The nanobody covers a patch of a GCN5 family acetyltransferase from Methylophilaceae that combines the end of a helix, neighboring strands and loops, and the C-terminal tail.

Target: MLIQRLAQASDVPVLCALVNAAYRGETSRAGWTTEADLLTGVRTSERTIQALLARDDACILIGEDASGVMAASVCLEQHPEETGTVKLGMIAVSPLLQNRGYGKAMILAAEKLAVSQWAAQRAQMMVISLREELIAFYRRLGYQPTGETLPFPHQPDMWQPQVENMQLITLQKSLSSPFAT

Starting nanobody: QVQLQESGGGLVQAGGSLRLSCAASGRTFSINVMGWFRQAPGKEREFVATIAIRPDYTYYTDSVKGRFTISRDNAKNTVYLQMNSLKPDDTAVYYCAAVSLDVSLKSVTDPEIYWGQGTQVTVSS

Folding the sequences together gives this model.
Amino acid sequence: MLIQRLAQASDVPVLCALVNAAYRGETSRAGWTTEADLLTGVRTSERTIQALLARDDACILIGEDASGVMAASVCLEQHPEETGTVKLGMIAVSPLLQNRGYGKAMILAAEKLAVSQWAAQRAQMMVISLREELIAFYRRLGYQPTGETLPFPHQPDMWQPQVENMQLITLQKSLSSPFAT
Amino acid sequence: QVQLQESGGGLVQAGGSLRLSCAASGRTFSINVMGWFRQAPGKEREFVATIAIRPDYTYYTDSVKGRFTISRDNAKNTVYLQMNSLKPDDTAVYYCAAVSLDVSLKSVTDPEIYWGQGTQVTVSS
């Protein structure tokens, strides 16, 4: 259904637009990752994405539909301190292409990529604690809370909170060996 | 596209050491993960150790931790398994394995797994 490939520098403008459309503003309300009621501003910038693409310990997976349209993305980053852990972030599905299983497909593809490329043993993601339906979705994919929480990052040049006491919770999943079926 | 050749097996007394080598040839630029498996007579093939190329992550099955060390030489496309303090229970055919994934292709979620022919390790008591 989706064709998955790694993002390249030429993808940065479209990818930035996809992530922001999936997370912020009125267009995001049609999608499952919307934060329109929690935050104003943008989720990411072209500079942030360019910096991620320049790293040897990170990559961005893109999902294209049959027409070649960028429908989804996932950012993979190796954990800076915990060996064998990959962090999944900026998980985006186009608000216009919902209810097609793309979110699940992209997360599973990112897990397989991390295992095949980095021998990852665990995947982590951070989710705003108030997003109960999103947390439930990740739990159905095998992610479990670790008990760790962090305050939501302060970046006023990019976003402003619309509610108090937003926390990020960490969800984690053990990954199968790259040699397992 | 990728061929794996193990060497270094043989007969050794309990408490001894062996070093296995696995040389990769062919399209080696797409190999990101390599590992060692073993199969004792009448048993299923089991995981022993793995190494990722970037970064250098290593993982071991519990029964070999502290005794076996996996390492690599990127210049020679070769992975090693240093086996110390060998026990009769380590007797098995040891297989090298590699995961190949060319991330420049439009199908980055379809890795290929390659296996060597195996090398016999026999630990006598």

All structures and binding effects described here are computed predictions, not experimental measurements. Numbering runs sequentially along each chain, without an antibody scheme. Each mutant is built on and compared with the template, the best design so far.

## Mutant 1: positions 35, 57 and 101

The binder takes three mutations: Gly35 to Tyr (CDR1), Tyr57 to Phe (CDR2) and Leu101 to Tyr (CDR3). Gly35 grazes target Phe179, Tyr57 hydrogen-bonds to Gln78 and lies against Thr83, and Leu101 skims Leu113 and Ser116.

The mutant ranks far worse and is dropped. It yields no reliable bound structure. Crowding at position 35 is plausible, but the three mutations cannot be separated.

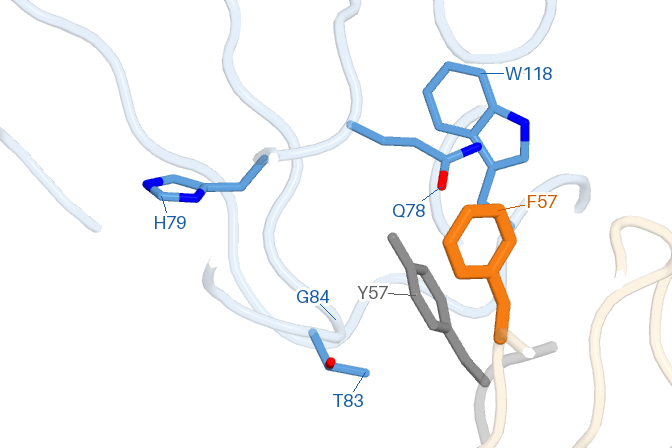
Tyr57 to Phe near target Gln78, Thr83 and Gly84, with the old side chain gray, the new one orange and target residues blue. Dashes in these pictures mark polar contacts in a single prediction; only those that persist from model to model count as bonds in the text.

## Mutant 2: position 98

Ala98 to Val enlarges a CDR3 residue that only brushes target Phe179. The ranking hardly moves, and the template stays. Valine makes the same marginal contact, so its extra carbons apparently cover little of the target.

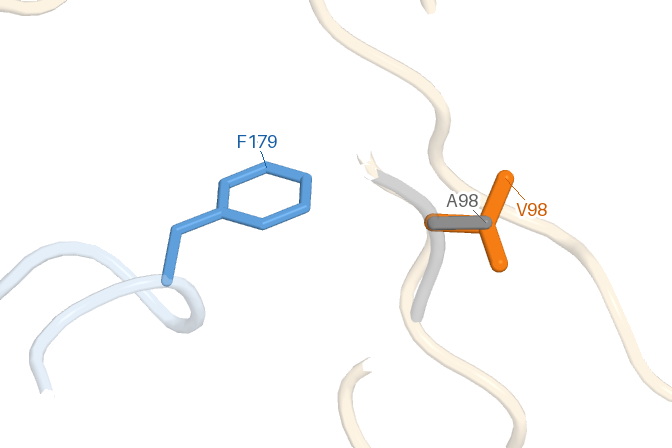
Ala98 to Val beside target Phe179.

## Mutant 3: position 107

Ser107 to Asp puts a charge in CDR3, where serine grazes target Gln4. This ranks about the same and is not kept. Aspartate also just reaches Gln4, and a new backbone hydrogen bond from binder Val108 to Gln4 brings no clear benefit.

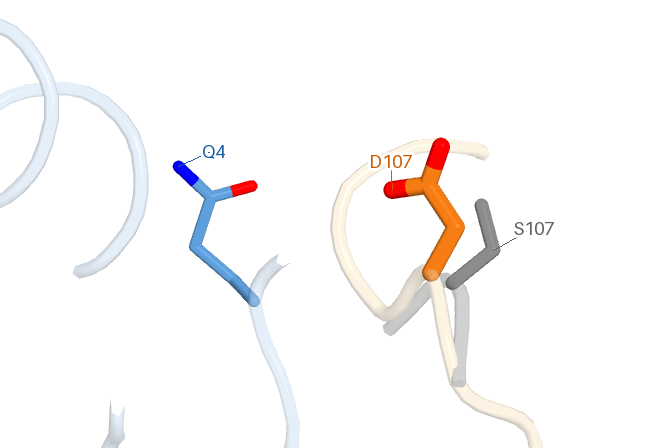
Ser107 to Asp beside target Gln4.

## Mutant 4: position 101

Leu101 to Gln changes the CDR3 residue that skims Leu113 and Ser116 on the target helix. The mutant ranks far better and becomes the template.

Gln101 hydrogen-bonds to target Ser116 and Gln117, and binder Asn32 gains its own bond to Gln117. Binder Val33 adds contacts with Gln117 and Pro178, while Tyr59 loses its bond to the target Gly84 backbone. An amide can both donate and accept hydrogen bonds, so it probably satisfies polar groups that leucine leaves unpaired.

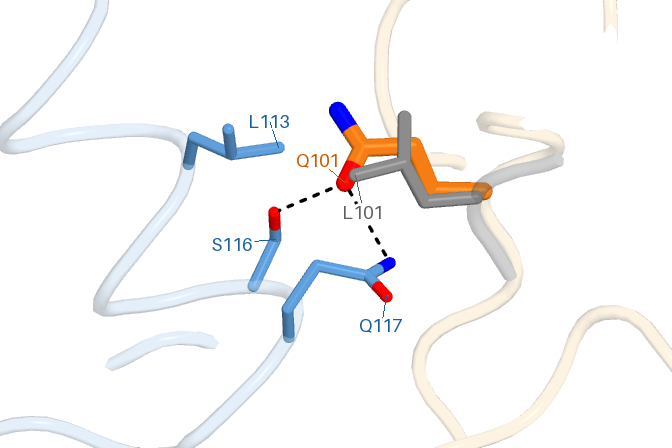
Leu101 to Gln with target Leu113, Ser116 and Gln117.

## Mutant 5: position 33

Val33 to Leu lengthens a CDR1 side chain nestled among target Gln117, Ala119, Pro178 and Phe179. It ranks worse, so valine stays.

Leucine reaches Ser116 and Trp118 but gives up Phe179, and the backbone of binder Arg54 loses a hydrogen bond to Gln78. The compact valine seems to fit better, even though leucine touches more of the helix.

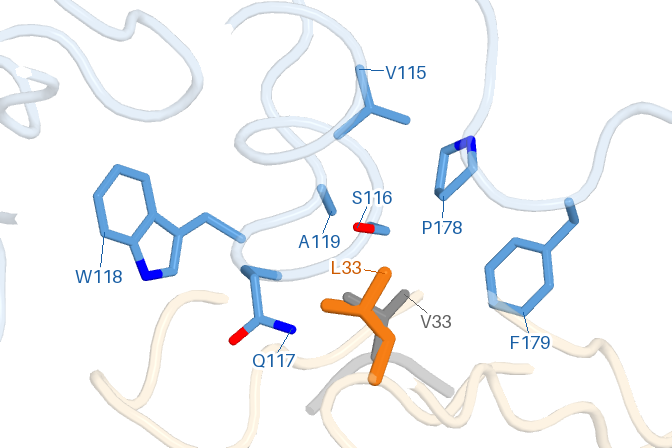
Val33 to Leu with target Ser116 through Ala119, Pro178 and Phe179.

## Mutant 6: position 107

Ser107 to Tyr replaces a binder residue in faint contact with target Ile3, Gln4 and Arg5. The result ranks better and is the new template.

The ring rests on Ile3 and Arg5, and the tyrosine hydrogen-bonds to target Glu64. Its reach and broad face likely explain the gain, which comes despite the loss of binder Arg54's backbone bond to Gln78.

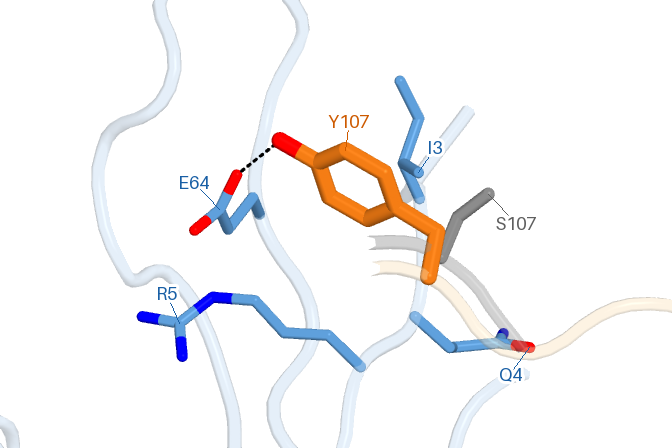
Ser107 to Tyr with target Ile3, Gln4, Arg5 and Glu64.

## Mutant 7: positions 52, 57 and 97

Ala52 to Thr and Tyr57 to Arg in CDR2 join Ala97 to Ser in CDR3. The alanines touch target Trp118 and Phe179, respectively. In this template, Tyr57 lies across Thr83, Gly84 and Ala119 and hydrogen-bonds to Gln121.

Together they rank worse and are discarded. Thr52 and Ser97 keep their partners, but Arg57 merely grazes Gln78, with binder Tyr59 taking over Thr83 and Gly84. A salt bridge from binder Asp110 to target Lys112 also disappears. Either the displaced residue 57 or the new hydroxyls beside aromatic rings could be responsible.

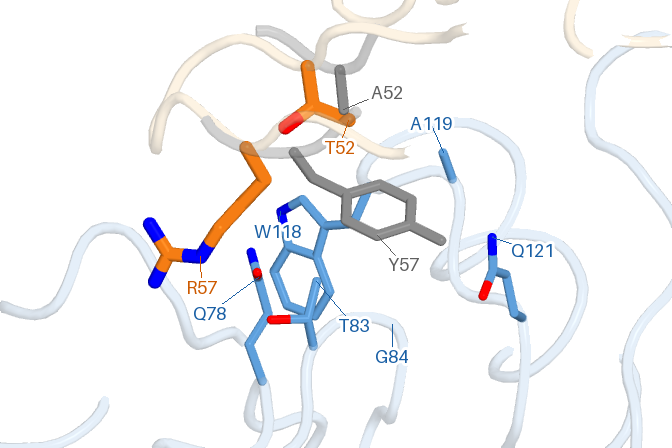
Tyr57 to Arg and Ala52 to Thr near target Gln78, Thr83, Trp118 and Gln121.

## Mutant 8: position 57

Tyr57 to Asn shrinks the CDR2 residue spanning target Thr83, Gly84, Ala119 and Gln121. The mutant ranks level with the template, which is retained. Asparagine keeps Thr83 and hydrogen-bonds to the Trp118 backbone, perhaps compensating for the lost ring contacts and Gln121 bond.

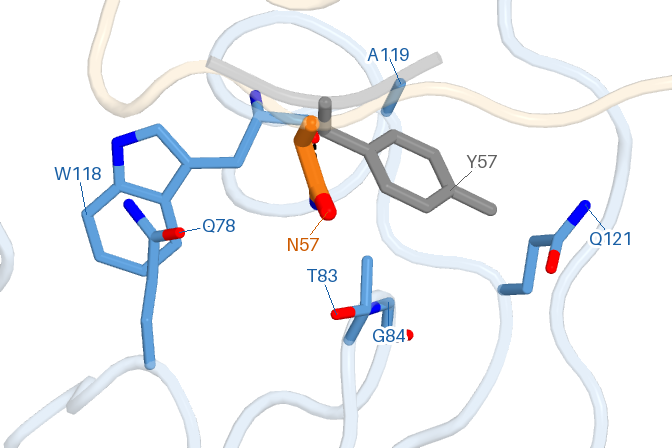
Tyr57 to Asn near target Thr83, Gly84, Trp118, Ala119 and Gln121.

## Mutant 9: position 107

Tyr107 to Asp removes the binder side chain that engages target Ile3, Arg5 and Glu64. A worse ranking follows, and tyrosine stays. Aspartate holds only Ile3 and forms no salt bridge with Arg5. Since it earlier matched serine, the loss probably reflects the missing tyrosine more than a penalty for charge.

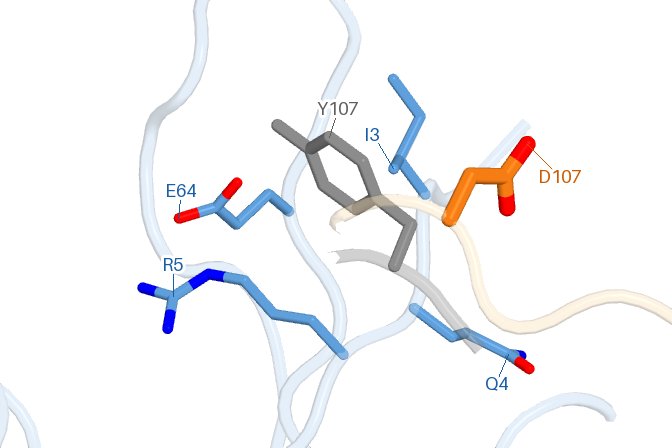
Tyr107 to Asp with target Ile3, Gln4, Arg5 and Glu64.

## Mutant 10: positions 55, 57 and 105

Pro55 to Val and Tyr57 to Asn in CDR2 accompany Leu105 to Pro in CDR3. Pro55 touches target Gln78 and Trp118, Tyr57 spans Thr83, Gly84, Ala119 and Gln121, and Leu105 has no consistent partner.

The combination ranks better, and all three enter the template. Val55 keeps proline's partners, Asn57 hydrogen-bonds to the Trp118 and Ala119 backbones, and Pro105 meets Gln8. Binder Ser104 gains a backbone-to-backbone bond with target Leu6, while Tyr107 leaves Ile3 and Arg5.

Proline may steady CDR3 against the target strand. Asn57 alone made no clear difference, so the gain probably needs at least one of the other mutations.

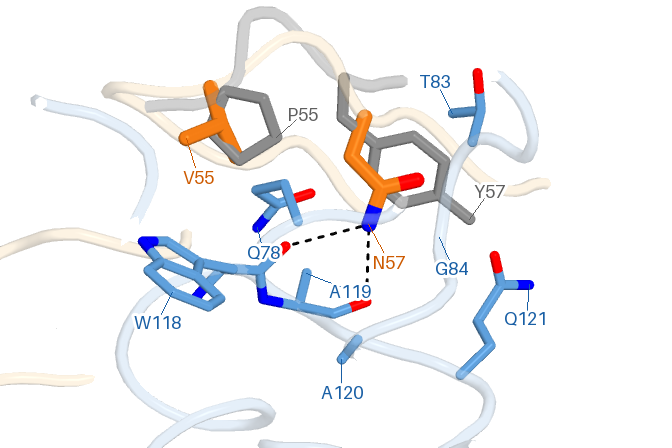
Tyr57 to Asn and Pro55 to Val near target Gln78, Thr83, Trp118 and Ala119.

## Mutant 11: position 34

Met34 to Phe alters a CDR1 residue at the fringe of target Phe179. It ranks neither better nor worse and is set aside. The ring makes equally faint contact, likely because this position usually faces the nanobody core. Binder Asn57 gains a bond to the Gly84 backbone, while Asn32 loses its bond to Gln117.

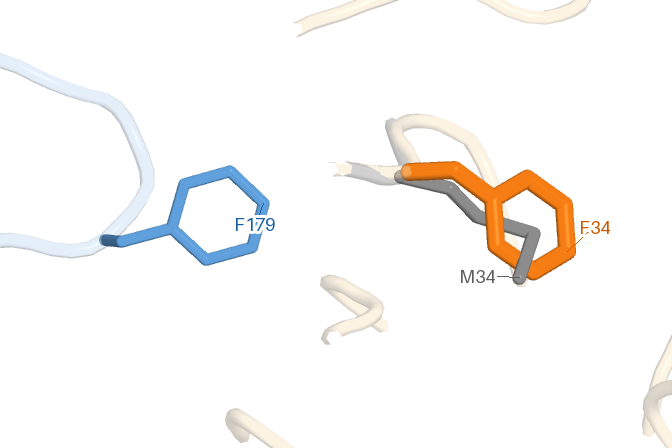
Met34 to Phe near target Phe179.

## Mutant 12: position 110

Asp110 to Leu removes a CDR3 charge that has no steady target partner in this template. The ranking is essentially unchanged, and aspartate remains. Leucine finds no partner either. Binder Asn32 and Gln101 both lose hydrogen bonds to target Gln117, and the contacts do not explain why this costs so little.

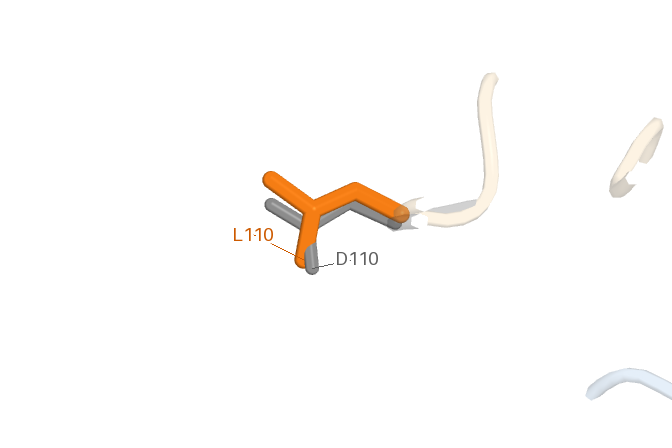
Asp110 to Leu, with no target residue close enough to draw.

## Mutant 13: position 50

Thr50 to Ser trims a CDR2 residue that brushes target Ala119, Pro178 and Phe179. Mutant and template rank alike, so threonine stays. Serine grazes only Phe179, and binder Val33 loses Ser116 and Pro178. The threonine methyl appears to contribute little.

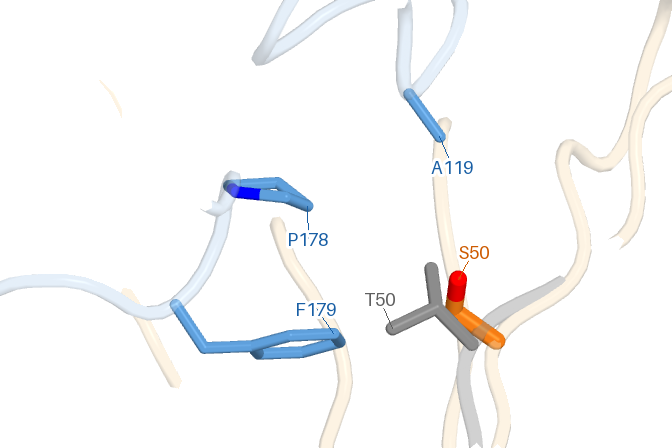
Thr50 to Ser with target Ala119, Pro178 and Phe179.

## Mutant 14: position 35

Gly35 to Ser adds a small side chain where CDR1 just meets target Phe179. This mutant ranks worse and is not carried forward.

Ser35 and binder Trp115 now contact Phe179, but Val33 loses both Pro178 and Phe179. Glycine probably leaves room for the target ring, and even serine seems to shift it.

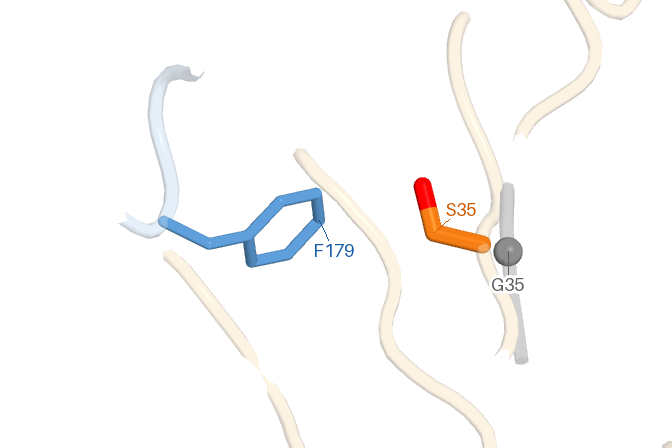
Gly35 to Ser beside target Phe179.

## Mutant 15: position 35

Gly35 to Asp places a carboxylate at that same light contact with target Phe179. It ranks far worse, leaving the template unchanged. No dependable complex is predicted. Aspartate likely adds the cost of burying a charge to the crowding suggested by serine.

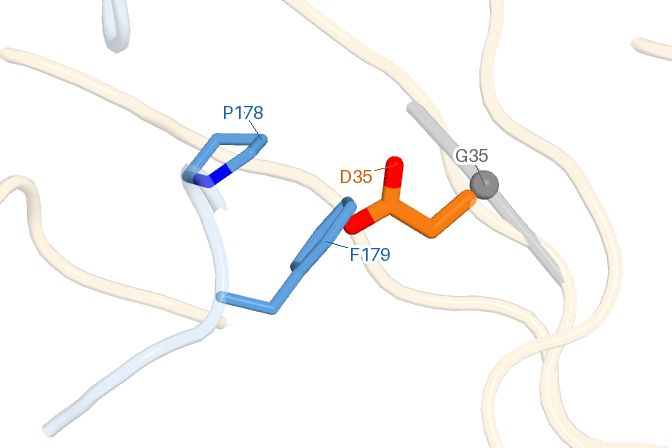
Gly35 to Asp, laid onto the template's pose, with target Pro178 and Phe179.

## The resulting design

Mutant 10 is the best overall. It ranks far better than the start, with a confidently predicted interface, and carries Val55, Asn57, Gln101, Pro105 and Tyr107.

Final nanobody: QVQLQESGGGLVQAGGSLRLSCAASGRTFSINVMGWFRQAPGKEREFVATIAIRVDNTYYTDSVKGRFTISRDNAKNTVYLQMNSLKPDDTAVYYCAAVSQDVSPKYVTDPEIYWGQGTQVTVSS

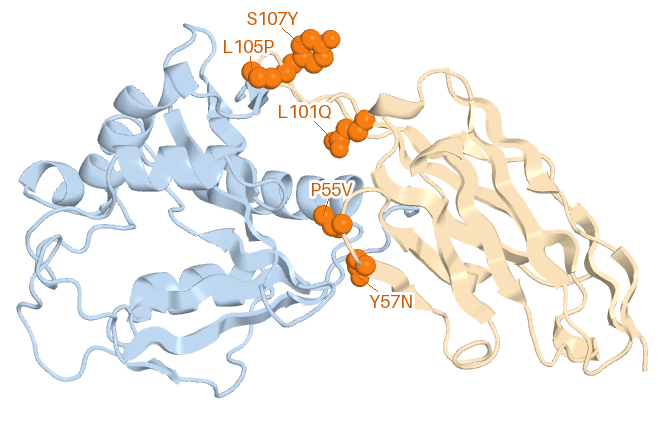
The final complex, with the target pale blue, the binder pale orange and side chains that differ from the start as orange spheres.

## What the target wants

The predictions favor a nonpolar pocket for target Phe179, lined by binder Val33, Phe37, Ala97, Val99 and Ile113, with Gly35 leaving space. At the helix end they favor polar partners: Gln101, the clearest single gain, pairs with target Ser116 and Gln117, and Asn32 also bonds to Gln117.

In the binder's CDR2, compact Ala52 and Val55 cover target Trp118, and either tyrosine or asparagine serves at 57. In CDR3, the Ser104 and Val108 backbones pair with the target strand at Leu6 and Gln4. Tyrosine is preferred at binder position 107, although its contacts fade in the final model.

The predictions argue against serine or especially aspartate at binder position 35, leucine at 33 and a return to leucine at 101. The substitutions tried at the peripheral positions 34, 50, 98 and 110 leave predicted binding about the same.